The starting design was a 124-residue nanobody directed at eL38, a protein of the large ribosomal subunit. All structures and binding outcomes described here came from computational prediction, and none was measured in an experiment.

Target sequence: MQGGMGTRPPRIEEIKDFLLTARRKDAKSVKIKKNKDNVKFKVRCSRYLYTLVITDKEKAEKLKQSLPPGIGGCGSPGSGGGGGR

Starting nanobody: QVQLVESGGGLVQAGGSLRLSCAASGRTSSVKEMGWFRQAPGKEREFVAAIMVLLDVKYYADSVKGRFTISRDNAKNTVYLQMNSLKPEDTAVYYCAADNDNNGGEDPSNWDYWGQGTQVTVSS

Co-folded model of the target and the binder:
């Protein structure tokens, strides 16, 4: 059993790792922020907030379309009481 | 609405290689993920490999990592499983699966469409 004991959470540098993280049962929500030069995707899990930064706008749009159902940031229950996501 | 047909199975000696194919037809534009499962006699269907179509993201069961490679020909709506360094424990019926939600994973119940399967037999 490995926790975040004594270390920072792993950084997500690849789209594959972000998508697999977003599929985890403890993944609660994804936030997407479009900046001038990049798009940031953040997935909140039970212990950590994982971030992927993408500069390629086409890949960012494809990633948005590839998120598991029910996990997108807009309209998702993100505070207390929420059920399955 | 989606039909899947597997091919390429057969008998091969341990250490050998096979390539399986899965052709998708019908409303294939709705398919977001395709994958392979297998079922050995007396065992439950288990996950082998999958590919998320839009970004070409691939993932594998630990038992096949480094030996099996999944790939896709988007022009033909066909997914392949290249199986190298085959072992007798790889003997199974291999099933192609497809999912419209890009949330297939290792649980067979998450997958919407299935093929009829192709037999792979690895002799010792």
């Amino acid at each position: 059993m490995q926790g975040g004991m004594g270390t920072r959470p792993p950084r997500i540098e690849e789209i594959k790792d972000f998508l697999l993280t977003a599929r985890r049962k403890d993944a609660k929500s994804v936030k997407i922020k479009k900046n001038k030069d990049n798009v940031k995707f953040k997935v909140r899990c039970s212990r950590y907030l994982y971030t992927l930064v993408i500069t390629d706008k086409e890949k960012a749009e494809k990633l948005k379309q590839s998120l598991p159902p029910g996990i997108g940031g807009c309209g998702s229950p993100g505070s207390g009481g929420g059920g399955g996501r | 609405q989606v039909q899947l047909v597997e091919s390429g199975g057969g008998l091969v000696q341990a250490g050998g290689s096979l390539r399986l194919s899965c052709a998708a037809s019908g409303r294939t534009s709705s398919v977001k993920e395709m994958g392979w499962f297998r079922q050995a006699p007396g065992k439950e269907r288990e996950f082998v490999a999958a590919i998320m179509v839009l970004l070409d993201v691939k993932y594998y069961a630990d038992s096949v990592k480094g030996r099996f490679t999944i790939s896709r020909d988007n022009a033909k709506n066909t997914v392949y499983l290249q199986m190298n360094s085959l072992k007798p424990e790889d003997t199974a019926v291999y099933y192609c699966a497809a999912d419209n939600d890009n949330n297939g994973g290792e649980d067979p119940s998450n997958w919407d469409y299935w093929g009829q399967g192709t037999q792979v037999t690895v002799s010792s």

Residues are numbered sequentially along each chain, without an antibody numbering scheme. The nanobody sat across two target helices, one carrying K16, L19, L20 and R23, the other K62, L63, Q65 and S66. Its CDR2 supplied a largely hydrophobic face through M52, L54, L55, V57 and Y59, while CDR3 reached the target loop at P68 and P69. The target's R23 formed a salt bridge with the binder's E33 in CDR1 and hydrogen bonds with its Y59 and N102.

## Mutant 1: L55S/Y59M

L55S/Y59M sharply reduced predicted binding, leaving no reliable pose. The binder's L55 had rested against the target's K62 and L63, while Y59 had covered L20 and hydrogen-bonded to R23. Serine offers little greasy surface and methionine lacks a hydroxyl, so either substitution could have been costly.

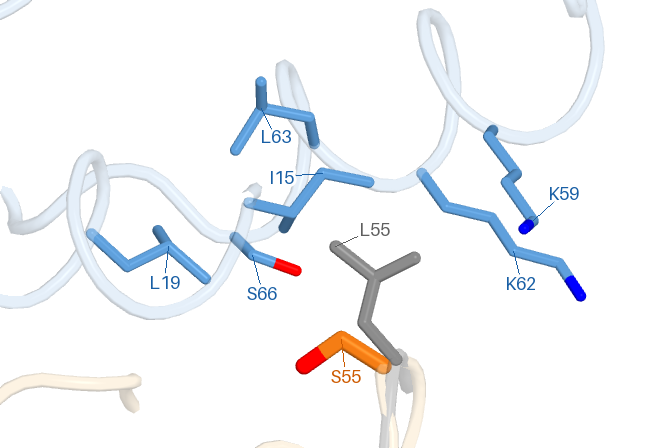
L55S overlaid on the earlier pose near target K62 and L63, with the old side chain gray, the new one orange and target residues blue. The close-ups each come from a single predicted structure, whose polar contacts are dashed; the discussion ignores those that don't recur across predictions.

## Mutant 2: V57E/Y59Q/N102D

V57E/Y59Q/N102D was a much poorer predicted binder and could not be placed with confidence. Besides changing Y59, it put acids where V57 had touched the target's K16 and where N102 had hydrogen-bonded to R23 and the S66 backbone. Acids near basic residues look attractive, but aspartate lacks the amide that lets asparagine donate to a backbone carbonyl.

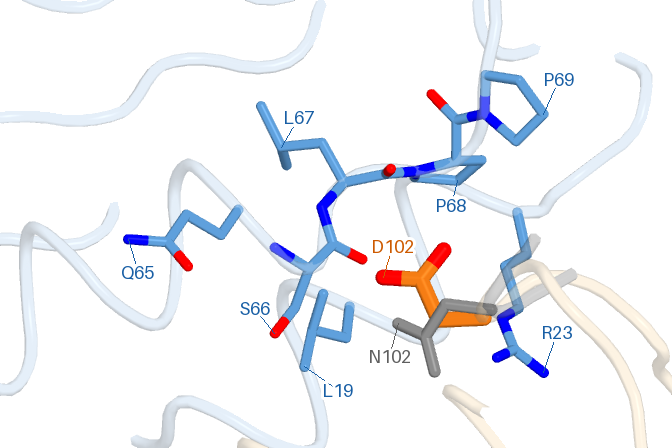
N102D laid onto the earlier pose, with target R23, Q65, S66 and L67.

## Mutant 3: G104D/G105D

With G104D/G105D, predicted binding was greatly reduced and the pose became uncertain. Both CDR3 glycines had only brushed the target's R23. Such light contact explains little, though the loop may need glycine's flexibility or small size.

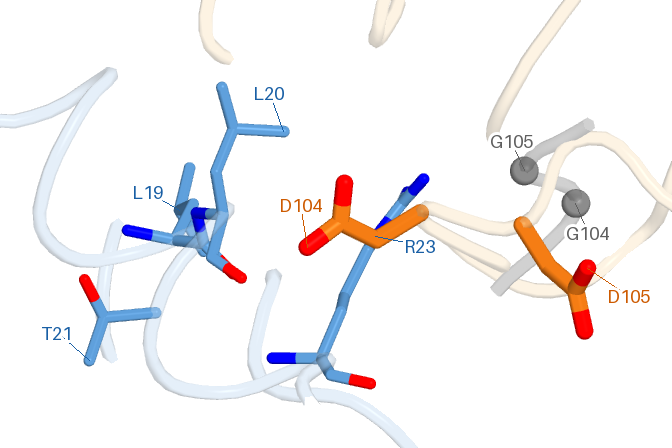
G104D and G105D superimposed on the earlier pose near target L20 and R23.

## Mutant 4: M52R/N102T

M52R/N102T was predicted to diminish binding severely, and no dependable pose emerged. The binder's M52 had lain against the target's L19 and R23, so arginine there may have brought like charges together. Threonine also removed the amide at 102.

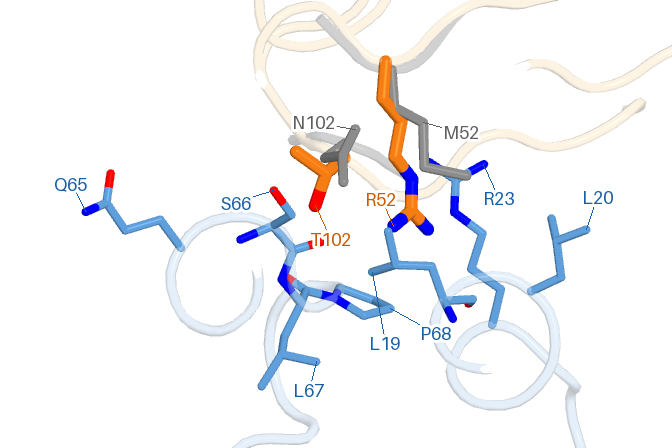
M52R and N102T on the earlier pose, with target L19, R23 and S66.

## Mutant 5: L54Y/K58G

L54Y/K58G made a far poorer predicted binder, with an unresolved placement. The binder's L54 had leaned on the target's K62 and Q65, where tyrosine may fit badly. K58 had bonded to the target's K16 through its backbone, which glycine retains but makes more flexible.

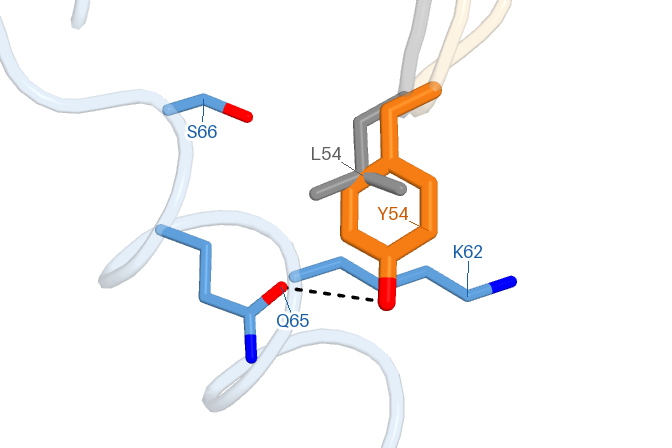
L54Y beside target K62, Q65 and S66.

## Mutant 6: L54N/V57A/K58E

Predicted binding was heavily reduced by L54N/V57A/K58E, which gave no trustworthy pose. Asparagine and alanine both trimmed the hydrophobic surface that CDR2 had presented to the target's K62, Q65 and K16. Their effects could not be separated from the charge reversal at 58.

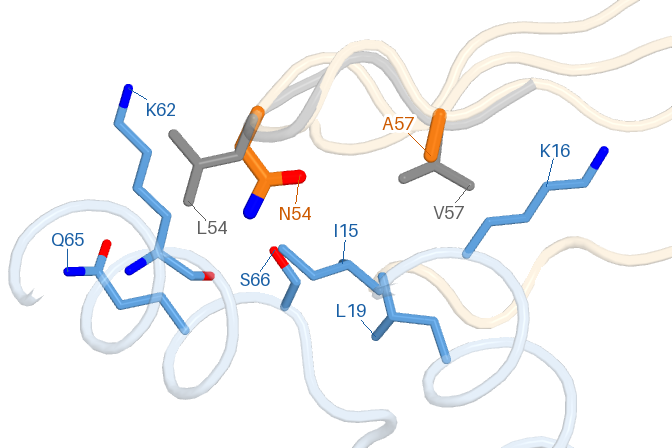
L54N and V57A overlaid on the earlier pose near target K16, K62 and Q65.

## Mutant 7: L55Y/G105R

L55Y/G105R was predicted to diminish binding greatly, without settling into a clear pose. Tyrosine may have been too bulky for leucine's place against the target's K62 and L63, and the new arginine replaced a glycine lying close to the target's positively charged R23.

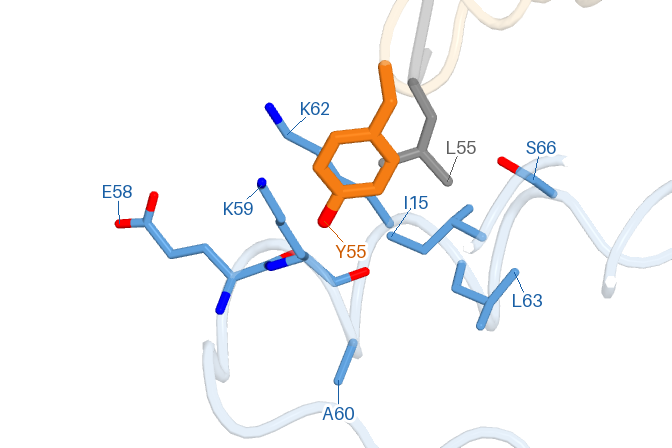
L55Y placed on the earlier pose among target I15, K59, K62 and L63.

## Mutant 8: K58T/N103R

K58T/N103R greatly improved predicted binding and became the current lead. T58 kept the backbone hydrogen bond to the target's K16, while R103 lay against P69 where asparagine had met P68.

The binder's N102 shifted too. It gave up its side-chain bond to R23 and its bond to the S66 backbone, engaging the backbones of Q65 and L67 and nestling against L67 instead. The binder's D101 drew away from P69. A better seated CDR3 may explain the gain, although neither substitution was tested alone.

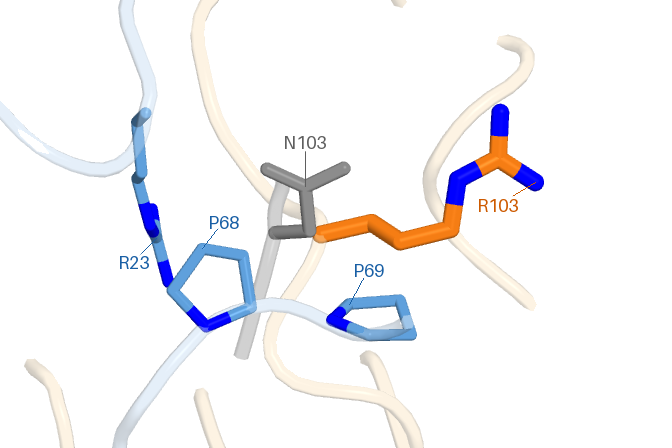
N103R with target R23, P68 and P69.

## Mutant 9: K32R/L54M/Y59Q

K32R/L54M/Y59Q was a much poorer predicted binder than the current lead. R32 lost a faint contact with the target's Q65, but M54 touched both K62 and Q65, and Q59 preserved tyrosine's contacts with L20 and R23. The clearest change lay elsewhere: the binder's N102 traded its Q65 and L67 backbone bonds for the earlier one to S66, which may have contributed.

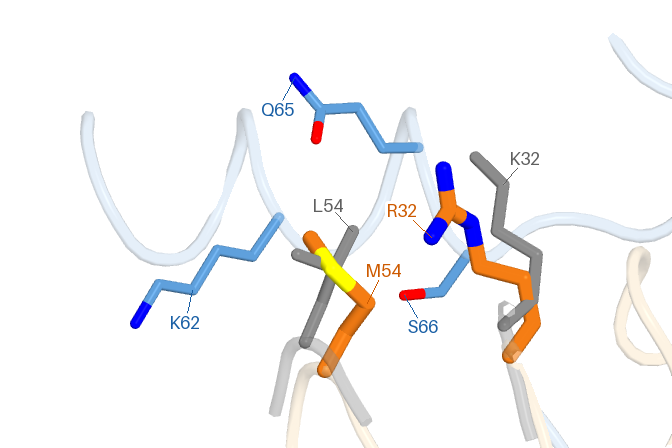
L54M and K32R near target K62, Q65 and S66.

## Mutant 10: L54Q/N102M/R103Y

L54Q/N102M/R103Y strongly reduced predicted binding and left the pose in doubt. Methionine's side chain cannot reproduce N102's hydrogen bonds to the target backbone, a plausible cause. However, the residues facing the target's Q65 and P69 were replaced at the same time.

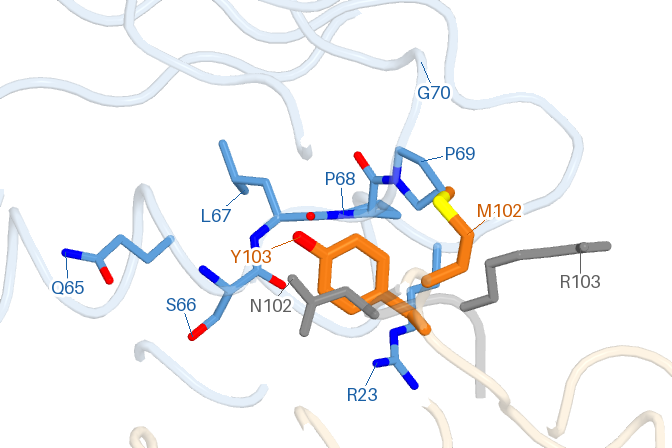
N102M and R103Y overlaid on the earlier pose, with target Q65 through G70 and R23.

## Mutant 11: T58P/D112N

T58P/D112N was predicted to diminish binding. Proline has no backbone NH, and the hydrogen bond from position 58 to the target's K16 gave way to a glancing contact. Position 112 made no lasting contact before or after, though losing its charge could have acted indirectly.

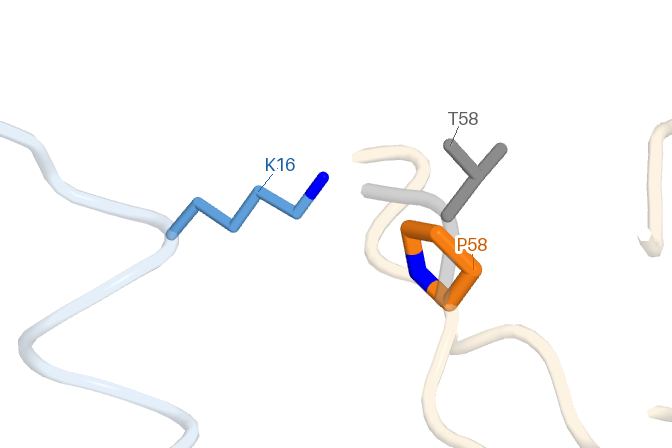
T58P next to target K16.

## Mutant 12: V31T/M52F/V53L

V31T/M52F/V53L was a better predicted binder and took over as the current lead. F52 covered the target's L19 and R23 as methionine had, with a flat ring well suited to leucine and arginine neighbors. Positions 31 and 53 stayed clear of the target, while the binder's D99 gained a salt bridge to R23. Credit belongs to the three substitutions as a set.

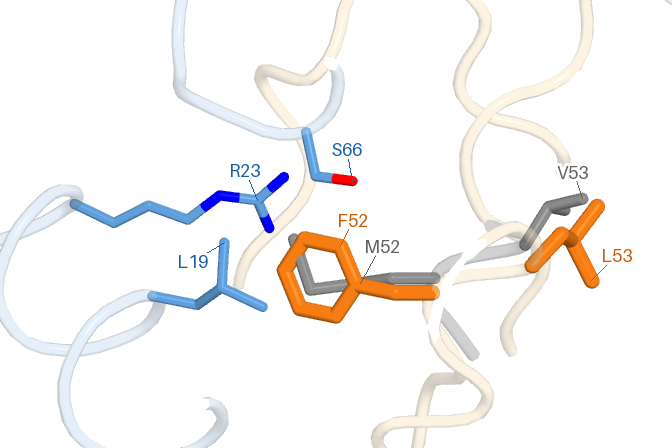
M52F and V53L with target L19, R23 and S66.

## Mutant 13: L54S/G105E

For L54S/G105E, predicted binding was drastically reduced, with no convincing placement. Serine removed most of the side chain that had met the target's K62 and Q65. Glutamate at 105 might have complemented R23, but any such benefit failed to rescue the pair.

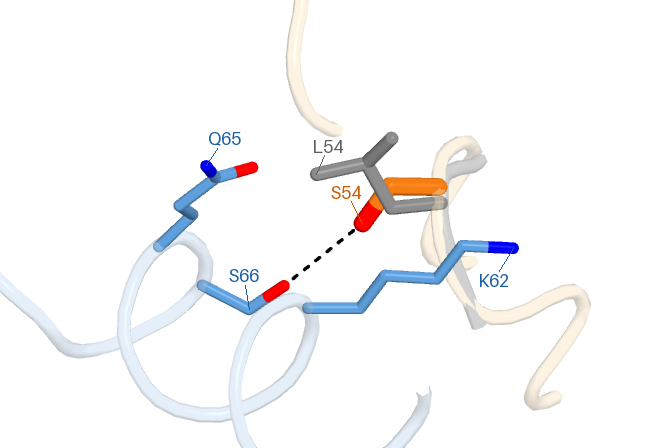
L54S facing target K62, Q65 and S66.

## Mutant 14: L55Q/G105N

L55Q/G105N proved a far poorer predicted binder. The binder's L55 had nestled among the target's I15, K62 and L63. Glutamine instead touched L19 and hydrogen-bonded to S66 and the K62 backbone, while N105 still only grazed R23. The new polar bonds apparently could not repay the lost hydrophobic contact, the lost glycine, or both.

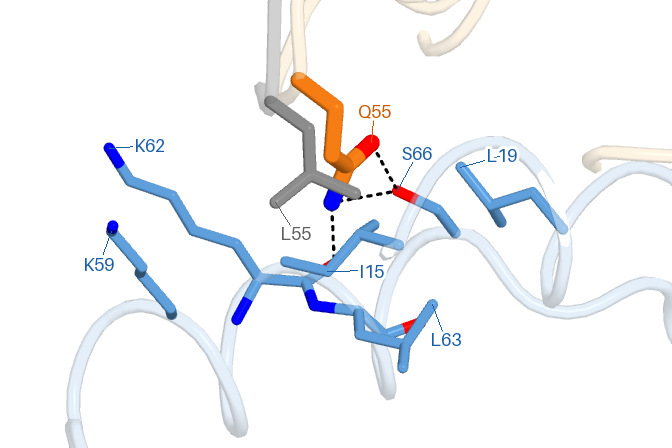
L55Q among target I15, L19, K62, L63 and S66.

## Mutant 15: F52M/D101N

F52M/D101N left predicted binding essentially unchanged, so the current lead stayed. Methionine again covered the target's L19 and R23, and N101 skimmed P69 as aspartate had. The binder's D99 lost its salt bridge, suggesting that neither this bridge nor the ring at 52 was essential, unless N101 compensated.

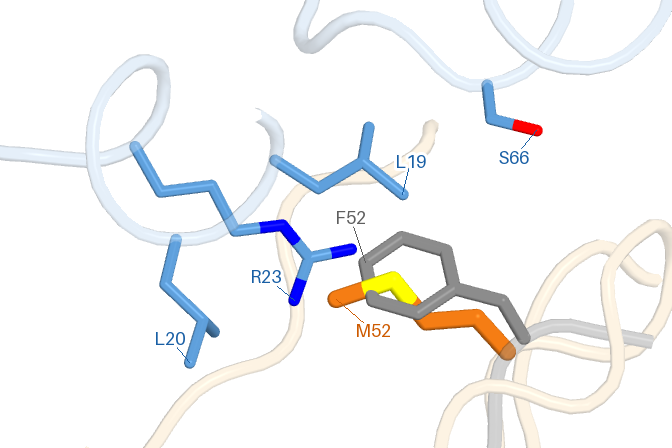
F52M beside target L19, L20 and R23.

## Mutant 16: Y59L/D99E/N102Q

Y59L/D99E/N102Q markedly reduced predicted binding. L59 touched the target's K16 and L20 but could not hydrogen-bond to R23, and E99 lost the salt bridge. Q102 gave up asparagine's bonds to R23, Q65 and L67, and the binder's R103 slid from P69 to P68. The longer side chains at 99 and 102 kept their chemistry but seemingly had the wrong reach.

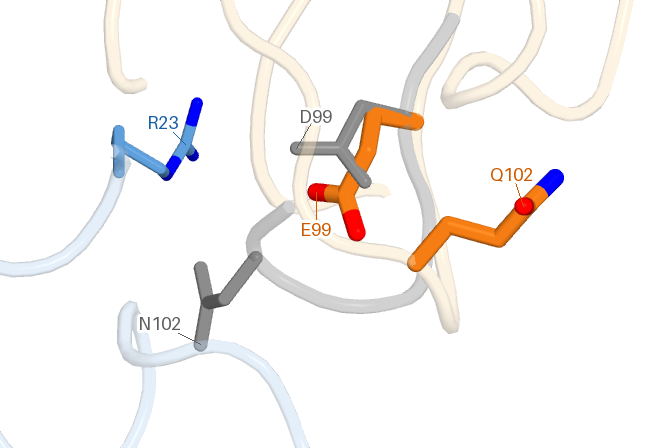
N102Q and D99E near target R23, with the old binder laid onto the new pose.

## Mutant 17: T58P/D101V

T58P/D101V was predicted to boost binding and became the current lead. P58 again lost the hydrogen bond to the target's K16, and V101 only brushed P69. Elsewhere, the binder's R103 gained a backbone hydrogen bond to R23, while V57 lost contact with L19. Since T58P also appeared in the poorer mutant 11, its partner substitution or the newer background probably mattered, perhaps by adjusting CDR3.

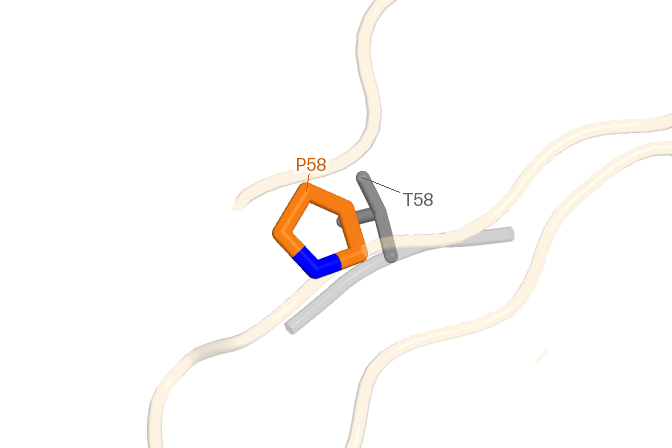
T58P, with no target residue close enough to be drawn.

## What the target wants

The best design overall was mutant 17, a far better predicted binder than the start, with a confidently modelled interface. It carried V31T/M52F/V53L/K58P/D101V/N103R.

Final nanobody: QVQLVESGGGLVQAGGSLRLSCAASGRTSSTKEMGWFRQAPGKEREFVAAIFLLLDVPYYADSVKGRFTISRDNAKNTVYLQMNSLKPEDTAVYYCAADNVNRGGEDPSNWDYWGQGTQVTVSS

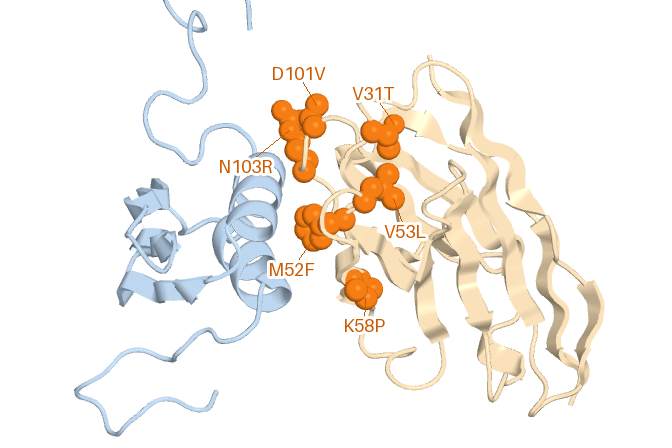
The final complex, with the target pale blue, the binder pale orange and side chains that differ from the start as orange spheres.

The predictions favored a hydrophobic CDR2 across the two helices: phenylalanine or methionine at 52 against the target's L19 and R23, leucines at 54 and 55 against K62, Q65, I15 and L63, and valine at 57 against K16. They also favored surrounding the target's R23 with partners, namely the binder's E33 and D99, the hydroxyl of Y59 and the CDR3 backbone. Asparagine at 102 suited the target backbone at Q65 and L67, with arginine at 103 lying against P69. Positions 58 and 101 had more latitude, depending on context.

Every mutant that replaced L54, L55, V57, Y59, N102 or the glycines at 104 and 105 was a much poorer predicted binder, although each carried more than one substitution, so individual blame is uncertain. On that evidence, the predictions favor keeping those residues, avoiding polar swaps in the hydrophobic face, and not adding acids simply because the target is basic.